Fitting a nanobody to a helix-turn-helix domain

How does a protein grip a surface where greasy side chains lie among amides and acids? Covering hydrocarbon is usually favorable, but a polar group stripped of its water needs a new partner. That is the problem posed by our target, a Cro/C1-type helix-turn-helix domain protein. All structures and binding outcomes here come from computational prediction, and none is measured.

The target sequence is: MTGIEAIKQNMTLAELSRRLGITRGAVAQWKAKIPAERVLQIEKVTGIDRSILRPDLFSEEGHSA

The starting binder, a nanobody, is: QVQLVESGGGLVQAGGSLTLSCVASGRTEYVLTMGWFRQAPGKEREFVAAIRLRSGSTNYADSVKGRFTISRDDAKNTVYLQMNSLKPEETAVYYCAAARSYYLTDADAPGIYWGQGTQVTVSS

Co-folded model of the target and the binder:
């Protein structure tokens, strides 16, 4: 499952594009892979951790008991 | 979507104990943290406790440390809040919260899933 699929559980891509200040077409061009330079901005506006958005770039943080 | 159902609220005497439960259902595979907030009439919703579901690490508001314990049952997507030595000022609606983030302390953060709340009333 992709980071885009995780976002779509809560909002449309149209809403995401509006929050990011870019076109729906720009978001649609990402297909299943959020650009690396957008991950932190998307984390901030969606509340979805960066390791869910791009697990290939961000490992689970060192959260211990 | 994620649905949260709280239970366990009620009336209790000051100094008493109560256990709240919250069951998460729906698309829970990306929920990283669950916790509890509370809201007294006329006040803002405030953080009480949170637990990171994978590591088990916990975080508490200073006002409840040593009296409240948050715990989890991973097999049932359930978290519990054990509240001991309850005070009248802890009368509030208690809300379960879930986030797809490791950070769950700010009620205004985006992406938080909320339950409907359960009333806790602590009589003097």
């Amino acid at each position: 499952m992709t980071g885009i699929e995780a976002i779509k559980q809560n909002m449309t891509l149209a809403e995401l594009s509006r929050r990011l200040g870019i076109t729906r077409g720009a978001v649609a061009q990402w297909k299943a892979k959020i650009p690396a330079e957008r991950v932190l901005q998307i984390e901030k506006v969606t509340g979805i951790d960066r390791s869910i958005l791009r697990p290939d770039l961000f490992s689970e943080e060192g959260h211990s008991a | 979507q994620v649905q949260l159902v709280e239970s366990g609220g009620g009336l209790v005497q000051a100094g008493g104990s109560l256990t709240l439960s919250c069951v998460a259902s729906g698309r829970t595979e990306y929920v990283l943290t669950m916790g509890w907030f509370r809201q007294a009439p006329g006040k803002e919703r405030e953080f009480v406790a949170a637990i990171r579901l994978r590591s088990g690490s916990t975080n508490y508001a200073d006002s409840v440390k040593g009296r409240f314990t948050i715990s989890r049952d991973d097999a049932k997507n359930t978290v519990y809040l054990q509240m001991n030595s309850l005070k009248p000022e802890e009368t509030a609606v208690y809300y379960c919260a879930a986030a797809r983030s490791y950070y769950l302390t700010d009620a205004d953060a985006p992406g938080i899933y909320w339950g409907q709340g359960t009333q806790v009333t602590v009589s003097s």

Numbering runs sequentially along each chain, with no antibody scheme. The site combines helical target residues, including E5, A6, Q9, N10, V45, T46 and I52, with loop residues such as M1, G47, I48, D49, E60 and H63. Each mutant is made from, and compared with, the best design so far, which we call the baseline.

In which direction does Y103→E, in the binder's CDR3, move binding? Upward: predicted binding improves. Neither tyrosine nor glutamate holds a steady contact with the target here. Binder R52 newly packs against target E61, so the effect may be indirect, but the contacts do not settle the cause. The swap joins the baseline.

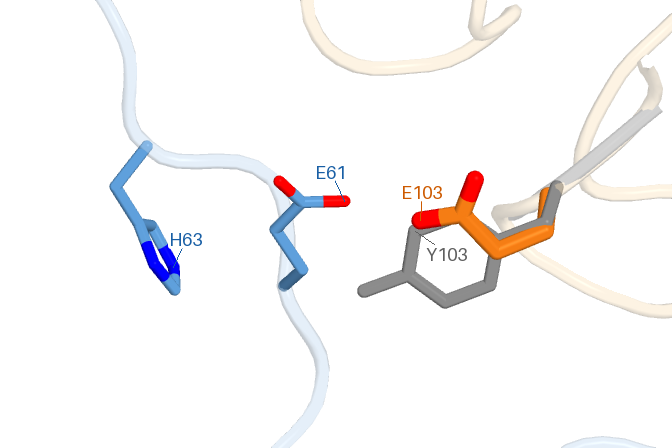
Y103→E with target E61 and H63; in close-ups the old side chain is gray, the new one orange and target residues blue. Throughout, dashed lines are the polar contacts of just the one model drawn; the description keeps to bonds found in a majority of the models.

Does the CDR2 mutant S55→F bind more tightly than the baseline? No, its predicted binding is far weaker. The serine has no lasting target contact, and with phenylalanine no reliable complex emerges. Perhaps a large oily ring is awkward beside the target's acidic loop. We keep serine.

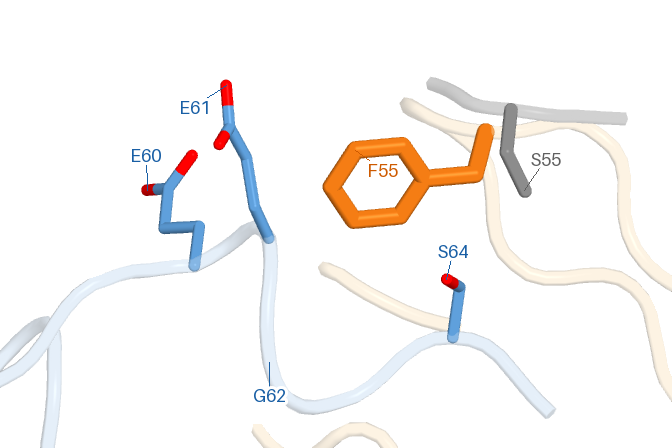
S55→F with target E60, E61, G62 and S64.

Does L32→I + S101→R hurt binding? Yes, severely, in the prediction. In the baseline, CDR1's L32 rests against target D49 and I52, while CDR3's S101 grazes G47 and D49. The mutant has no dependable placement. One swap moves a branch point and the other adds length and charge, and we cannot divide the blame. Both are dropped.

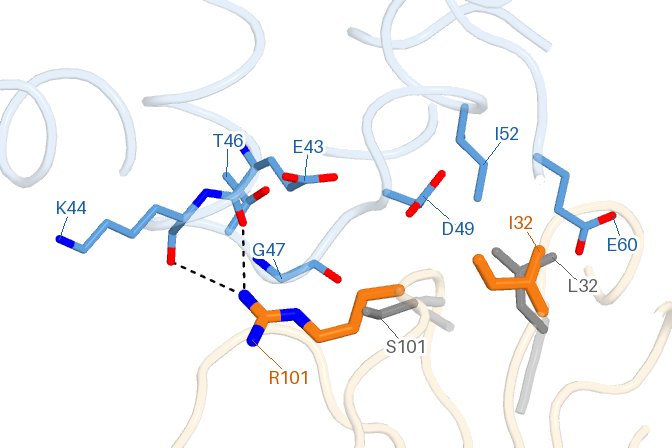
L32→I + S101→R with target E43, K44, T46, G47, D49, I52 and E60.

Which way does L32→F shift affinity? Downward: predicted affinity falls steeply. Leucine's fit against target D49 and I52 gives way to an uncertain pose. Phenylalanine is also hydrophobic, but broader and flatter, which suggests that shape matters here as well as greasiness. Leucine stays.

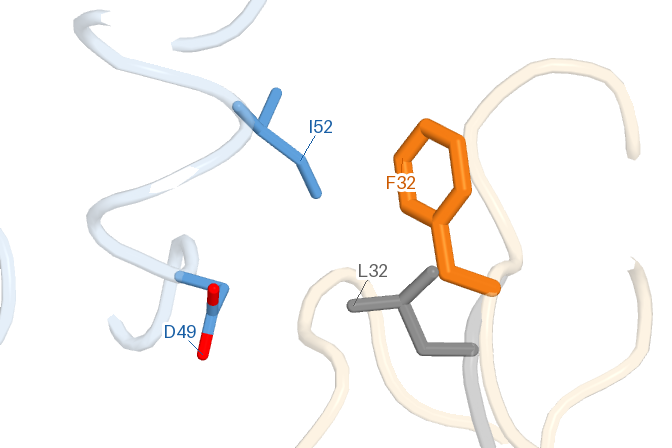
L32→F with target D49 and I52.

Can you tell whether L32→E + R52→N damages the interface? Yes, binding is expected to suffer badly, and no convincing complex forms. The first swap would put an acid beside target D49 and the nonpolar I52. The second removes the CDR2 arginine that forms a salt bridge with target E61. Either could be costly, and neither is kept.

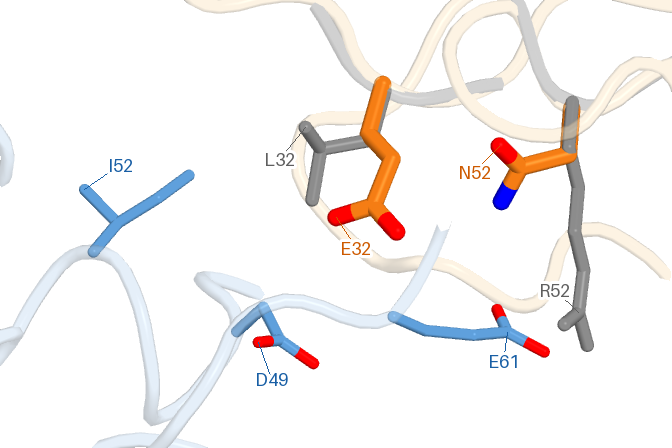
L32→E + R52→N, laid onto the earlier design's pose, with target D49, I52 and E61.

Where does S101→N take binding? Nowhere much: the prediction is about the same. Asparagine packs against target G47 and D49, which serine only brushes, and binder Y102 gains contact with target H63. Meanwhile binder R52 loses its packing and salt bridge with target E61. The gains and losses may cancel, and the baseline stands.

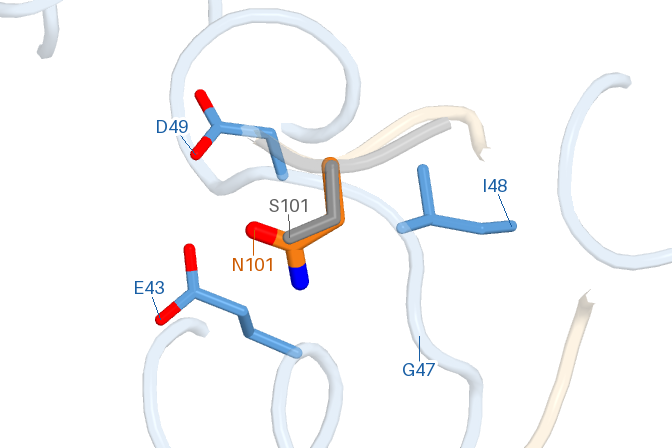
S101→N with target E43, G47, I48 and D49.

Is G111→S, in CDR3, a tighter binder than the baseline? No, it is computed to be much weaker. The glycine just skims target T46, and the serine mutant finds no trustworthy pose. Glycine fits tight spaces and allows backbone angles that other residues resist, so the loop may need it for either reason. It remains.

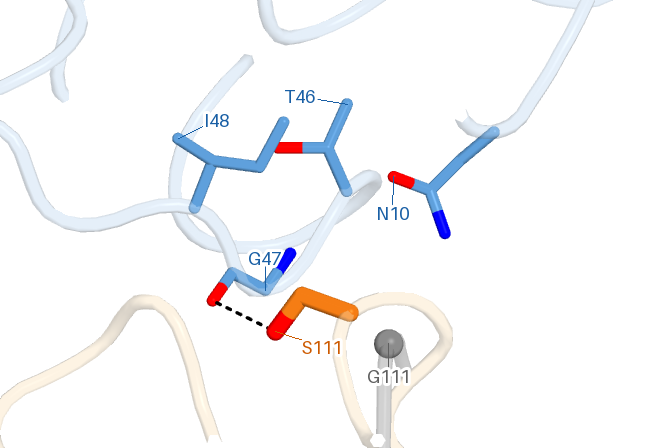
G111→S with target N10, T46, G47 and I48.

Does R54→N, in CDR2, harm binding? No, predicted binding is essentially unchanged. Arginine's salt bridge with target E60 disappears, and asparagine only grazes E61, but binder S55 gains a hydrogen bond to E61. That bond may compensate, or the bridge may be worth little, as is common where water competes for the charges. The baseline keeps arginine.

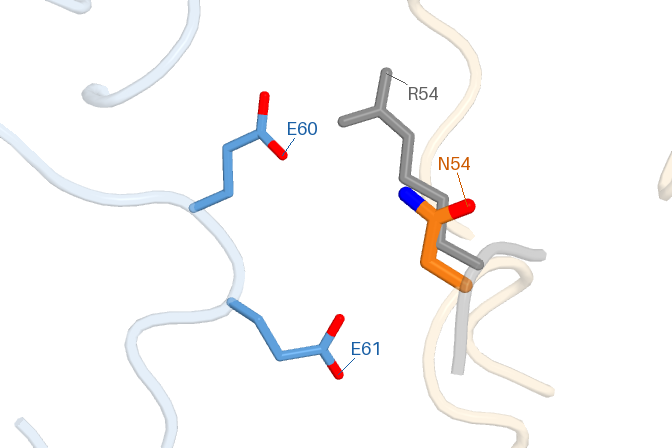
R54→N with target E60 and E61.

What would you forecast for R100→T, in CDR3? Affinity is predicted to drop sharply. The arginine hydrogen-bonds to target Q9, N10 and the backbone of A6, packs against I48, and makes a backbone-to-backbone hydrogen bond with D49. With threonine, the binder cannot be placed with confidence. A short, branched side chain probably cannot span this patch, and the swap is discarded.

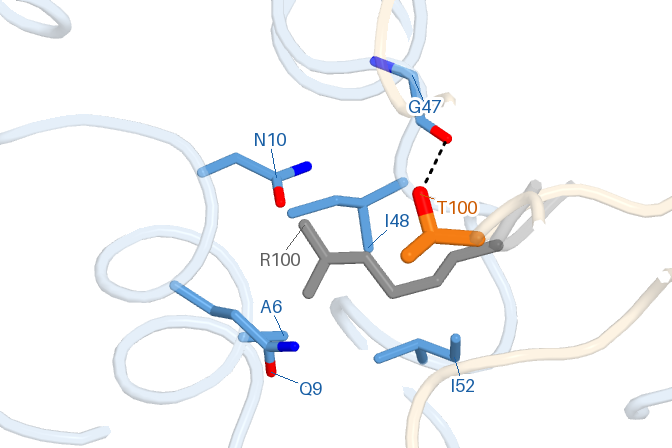
R100→T with target A6, Q9, N10, G47, I48 and I52.

Would Y30→S + L32→Y, both in CDR1, damage the interface? Yes, modelled binding suffers heavily, with no settled pose. Binder Y30 lies against target M1 and I52, and L32 against D49 and I52. The pair removes a ring from one position and adds one at the other, plausibly spoiling the cover over I52, though their separate effects are unknown. Neither carries forward.

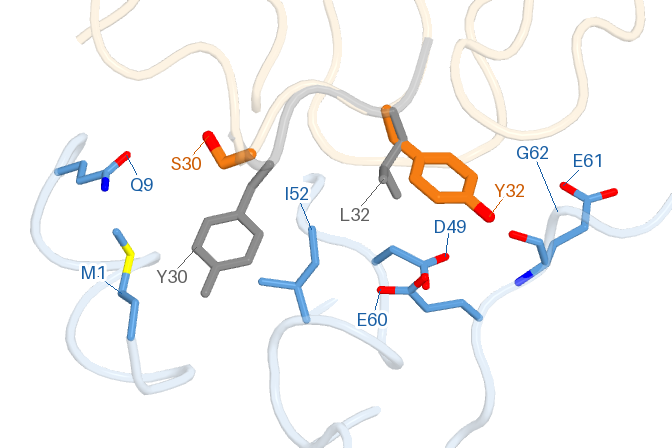
Y30→S + L32→Y, laid onto the earlier design's pose, with target M1, Q9, D49, I52, E60, E61 and G62.

In which direction does S101→T move binding? Downward: predicted binding deteriorates. Threonine packs against target D49 but gives up serine's light touch on G47, while binder S55 gains a hydrogen bond to target E61. These contacts do not explain the decline. Since the larger asparagine is tolerated, branching right next to the backbone may be the trouble. Serine stays.

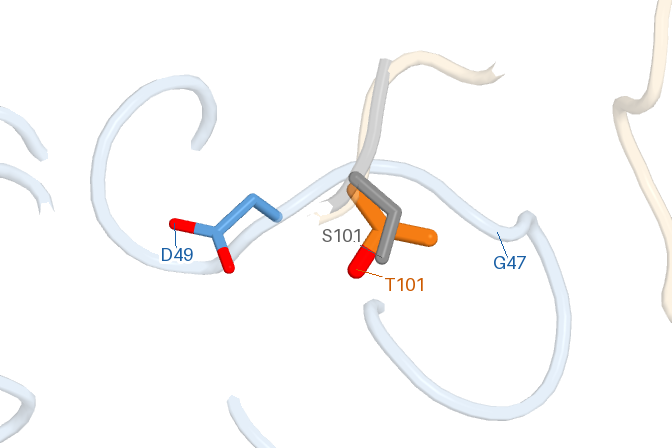
S101→T with target G47 and D49.

Does R100→F bind more tightly than the baseline? Yes, it is predicted to. Phenylalanine gives up arginine's hydrogen bonds to target A6, Q9 and N10, but packs against Q9, N10 and I48 and preserves the backbone bond with D49. Binder Y30 also gains packing on target A6 and Q9, and binder Q1 gains a backbone hydrogen bond to Q9. Read alongside threonine, this suggests that the position needs a side chain large enough to cover the patch, more than it needs charge. This mutant becomes the baseline.

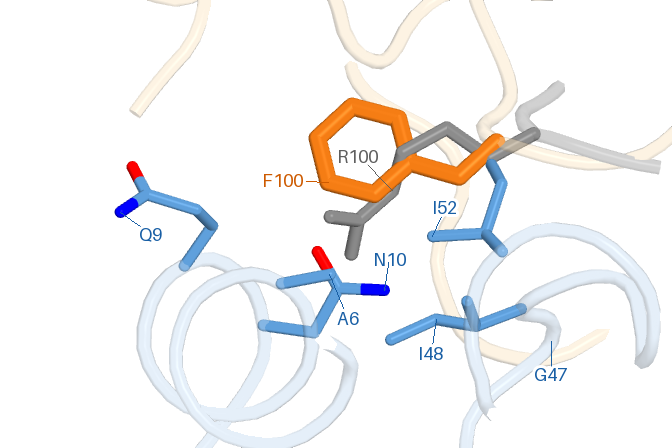
R100→F with target A6, Q9, N10, G47, I48 and I52.

Does Y30→F + A99→R hurt binding? No, the prediction says it helps. Without the hydroxyl, the ring at binder position 30 still covers target M1, E5, A6 and Q9, though it loses I52. In CDR3, A99 has no steady target contact, whereas arginine brushes G47, and binder P110 now packs against G47 too. A less polar ring or a better-supported loop could be responsible, and we cannot credit either alone. Both swaps enter the baseline.

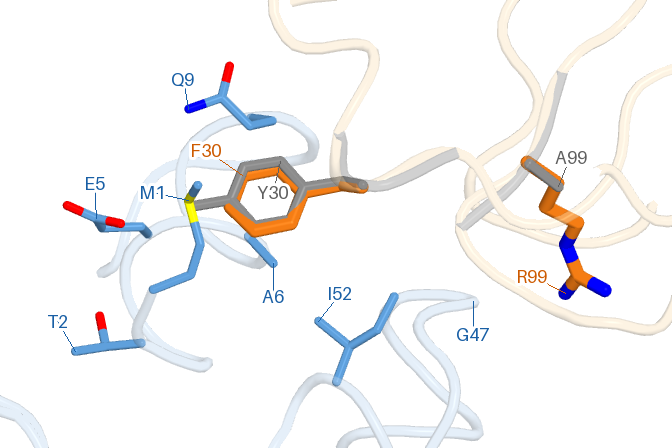
Y30→F + A99→R with target M1, T2, E5, A6, Q9, G47 and I52.

Which way should S101→L shift affinity? Down, and by a lot, according to the prediction. Serine's slight contact with target G47 and D49 is replaced by no credible pose at all. Leucine is close to asparagine in size but cannot hydrogen-bond through its side chain, so this spot beside an acid seems to prefer polarity as well as a suitable shape. The swap is set aside.

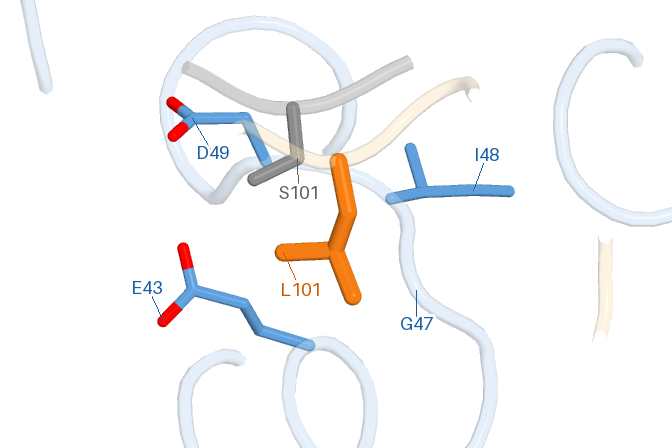
S101→L with target E43, G47, I48 and D49.

Could R99→G damage the interface? Yes, predicted binding suffers greatly. Arginine only skims target G47 and glycine makes no steady contact, but the losses spread further. Binder R27 loses its salt bridge with target E5, and binder P110 and Y113 stop packing against target G47 and N10, respectively. Arginine may brace CDR3, or glycine may make it too flexible. Because this is not a return to alanine, it does not isolate the earlier gain. We retain arginine.

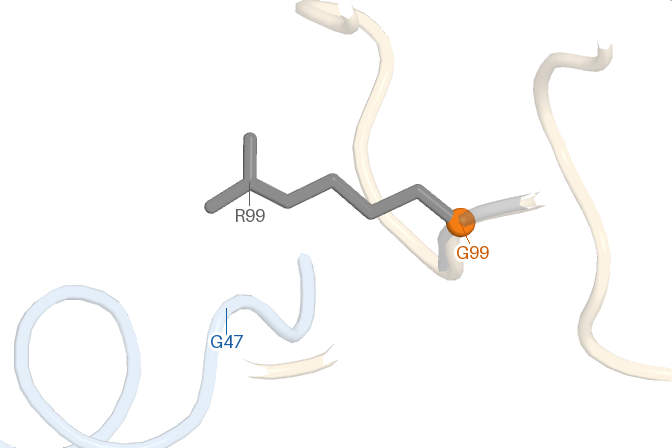
R99→G with target G47.

Where does R54→S take binding? In neither direction, by the prediction. Arginine's packing and salt bridge with target E60 become a hydrogen bond from serine to the same residue. As with asparagine, a neutral polar group appears to be enough here. The baseline is unchanged.

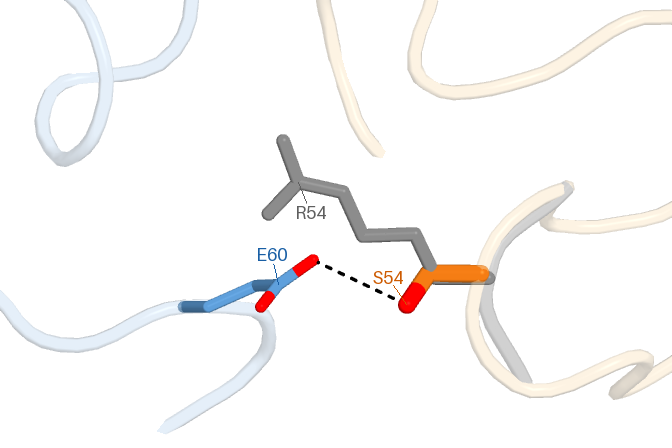
R54→S with target E60.

Does R54→A + F100→E bind more tightly than the baseline? No, computed binding is far weaker, and the pose is unreliable. Alanine cannot form arginine's salt bridge with target E60. Glutamate puts a negative charge where phenylalanine covers target Q9, N10 and I48, close to D49. The tolerance seen at position 54 makes glutamate the likelier culprit, although alanine is never tested alone. Both are dropped.

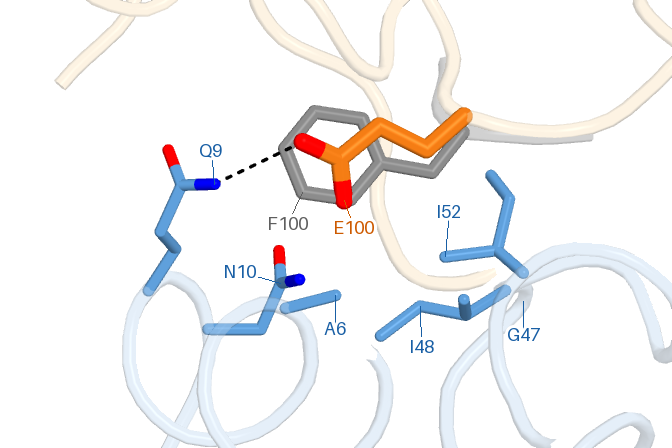
F100→E with target A6, Q9, N10, G47, I48 and I52.

The best design therefore carries Y30→F + A99→R + R100→F + Y103→E. It is predicted to bind far better than the starting nanobody, with a confidently modelled interface.

Its sequence is: QVQLVESGGGLVQAGGSLTLSCVASGRTEFVLTMGWFRQAPGKEREFVAAIRLRSGSTNYADSVKGRFTISRDDAKNTVYLQMNSLKPEETAVYYCAARFSYELTDADAPGIYWGQGTQVTVSS

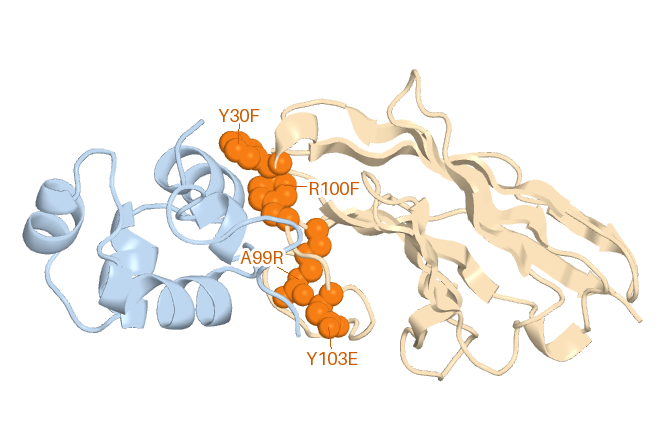
The final complex, with the target pale blue, the binder pale orange and side chains that differ from the start as orange spheres.

So what does this target want from a binder? The predictions favor aromatic cover over its N-terminal region and the neighboring loop: binder F30 against target M1, E5, A6 and Q9, and binder F100 against Q9, N10 and I48, with a backbone bond to D49. They favor leucine at binder position 32, against target D49 and I52. Around this core, binder Y102 meets target D49 and H63, P110 covers V45 through G47, R27 pairs with E5, and Q1 and Y113 hydrogen-bond to Q9, with Y113 also reaching N10. These outer positions are not tested by swaps.

In the binder's CDR3, the predictions also favor arginine over glycine at 99, serine or asparagine at 101, glutamate over tyrosine at 103, and glycine at 111, although these residues touch the target lightly if at all in the best design. Position 54 accepts arginine, asparagine or serine. The predictions argue against phenylalanine at 32 or 55, threonine or leucine at 101, and threonine at 100. Less certainly, since those swaps come in pairs, they warn against an acid at 32 or 100, near the target's own D49.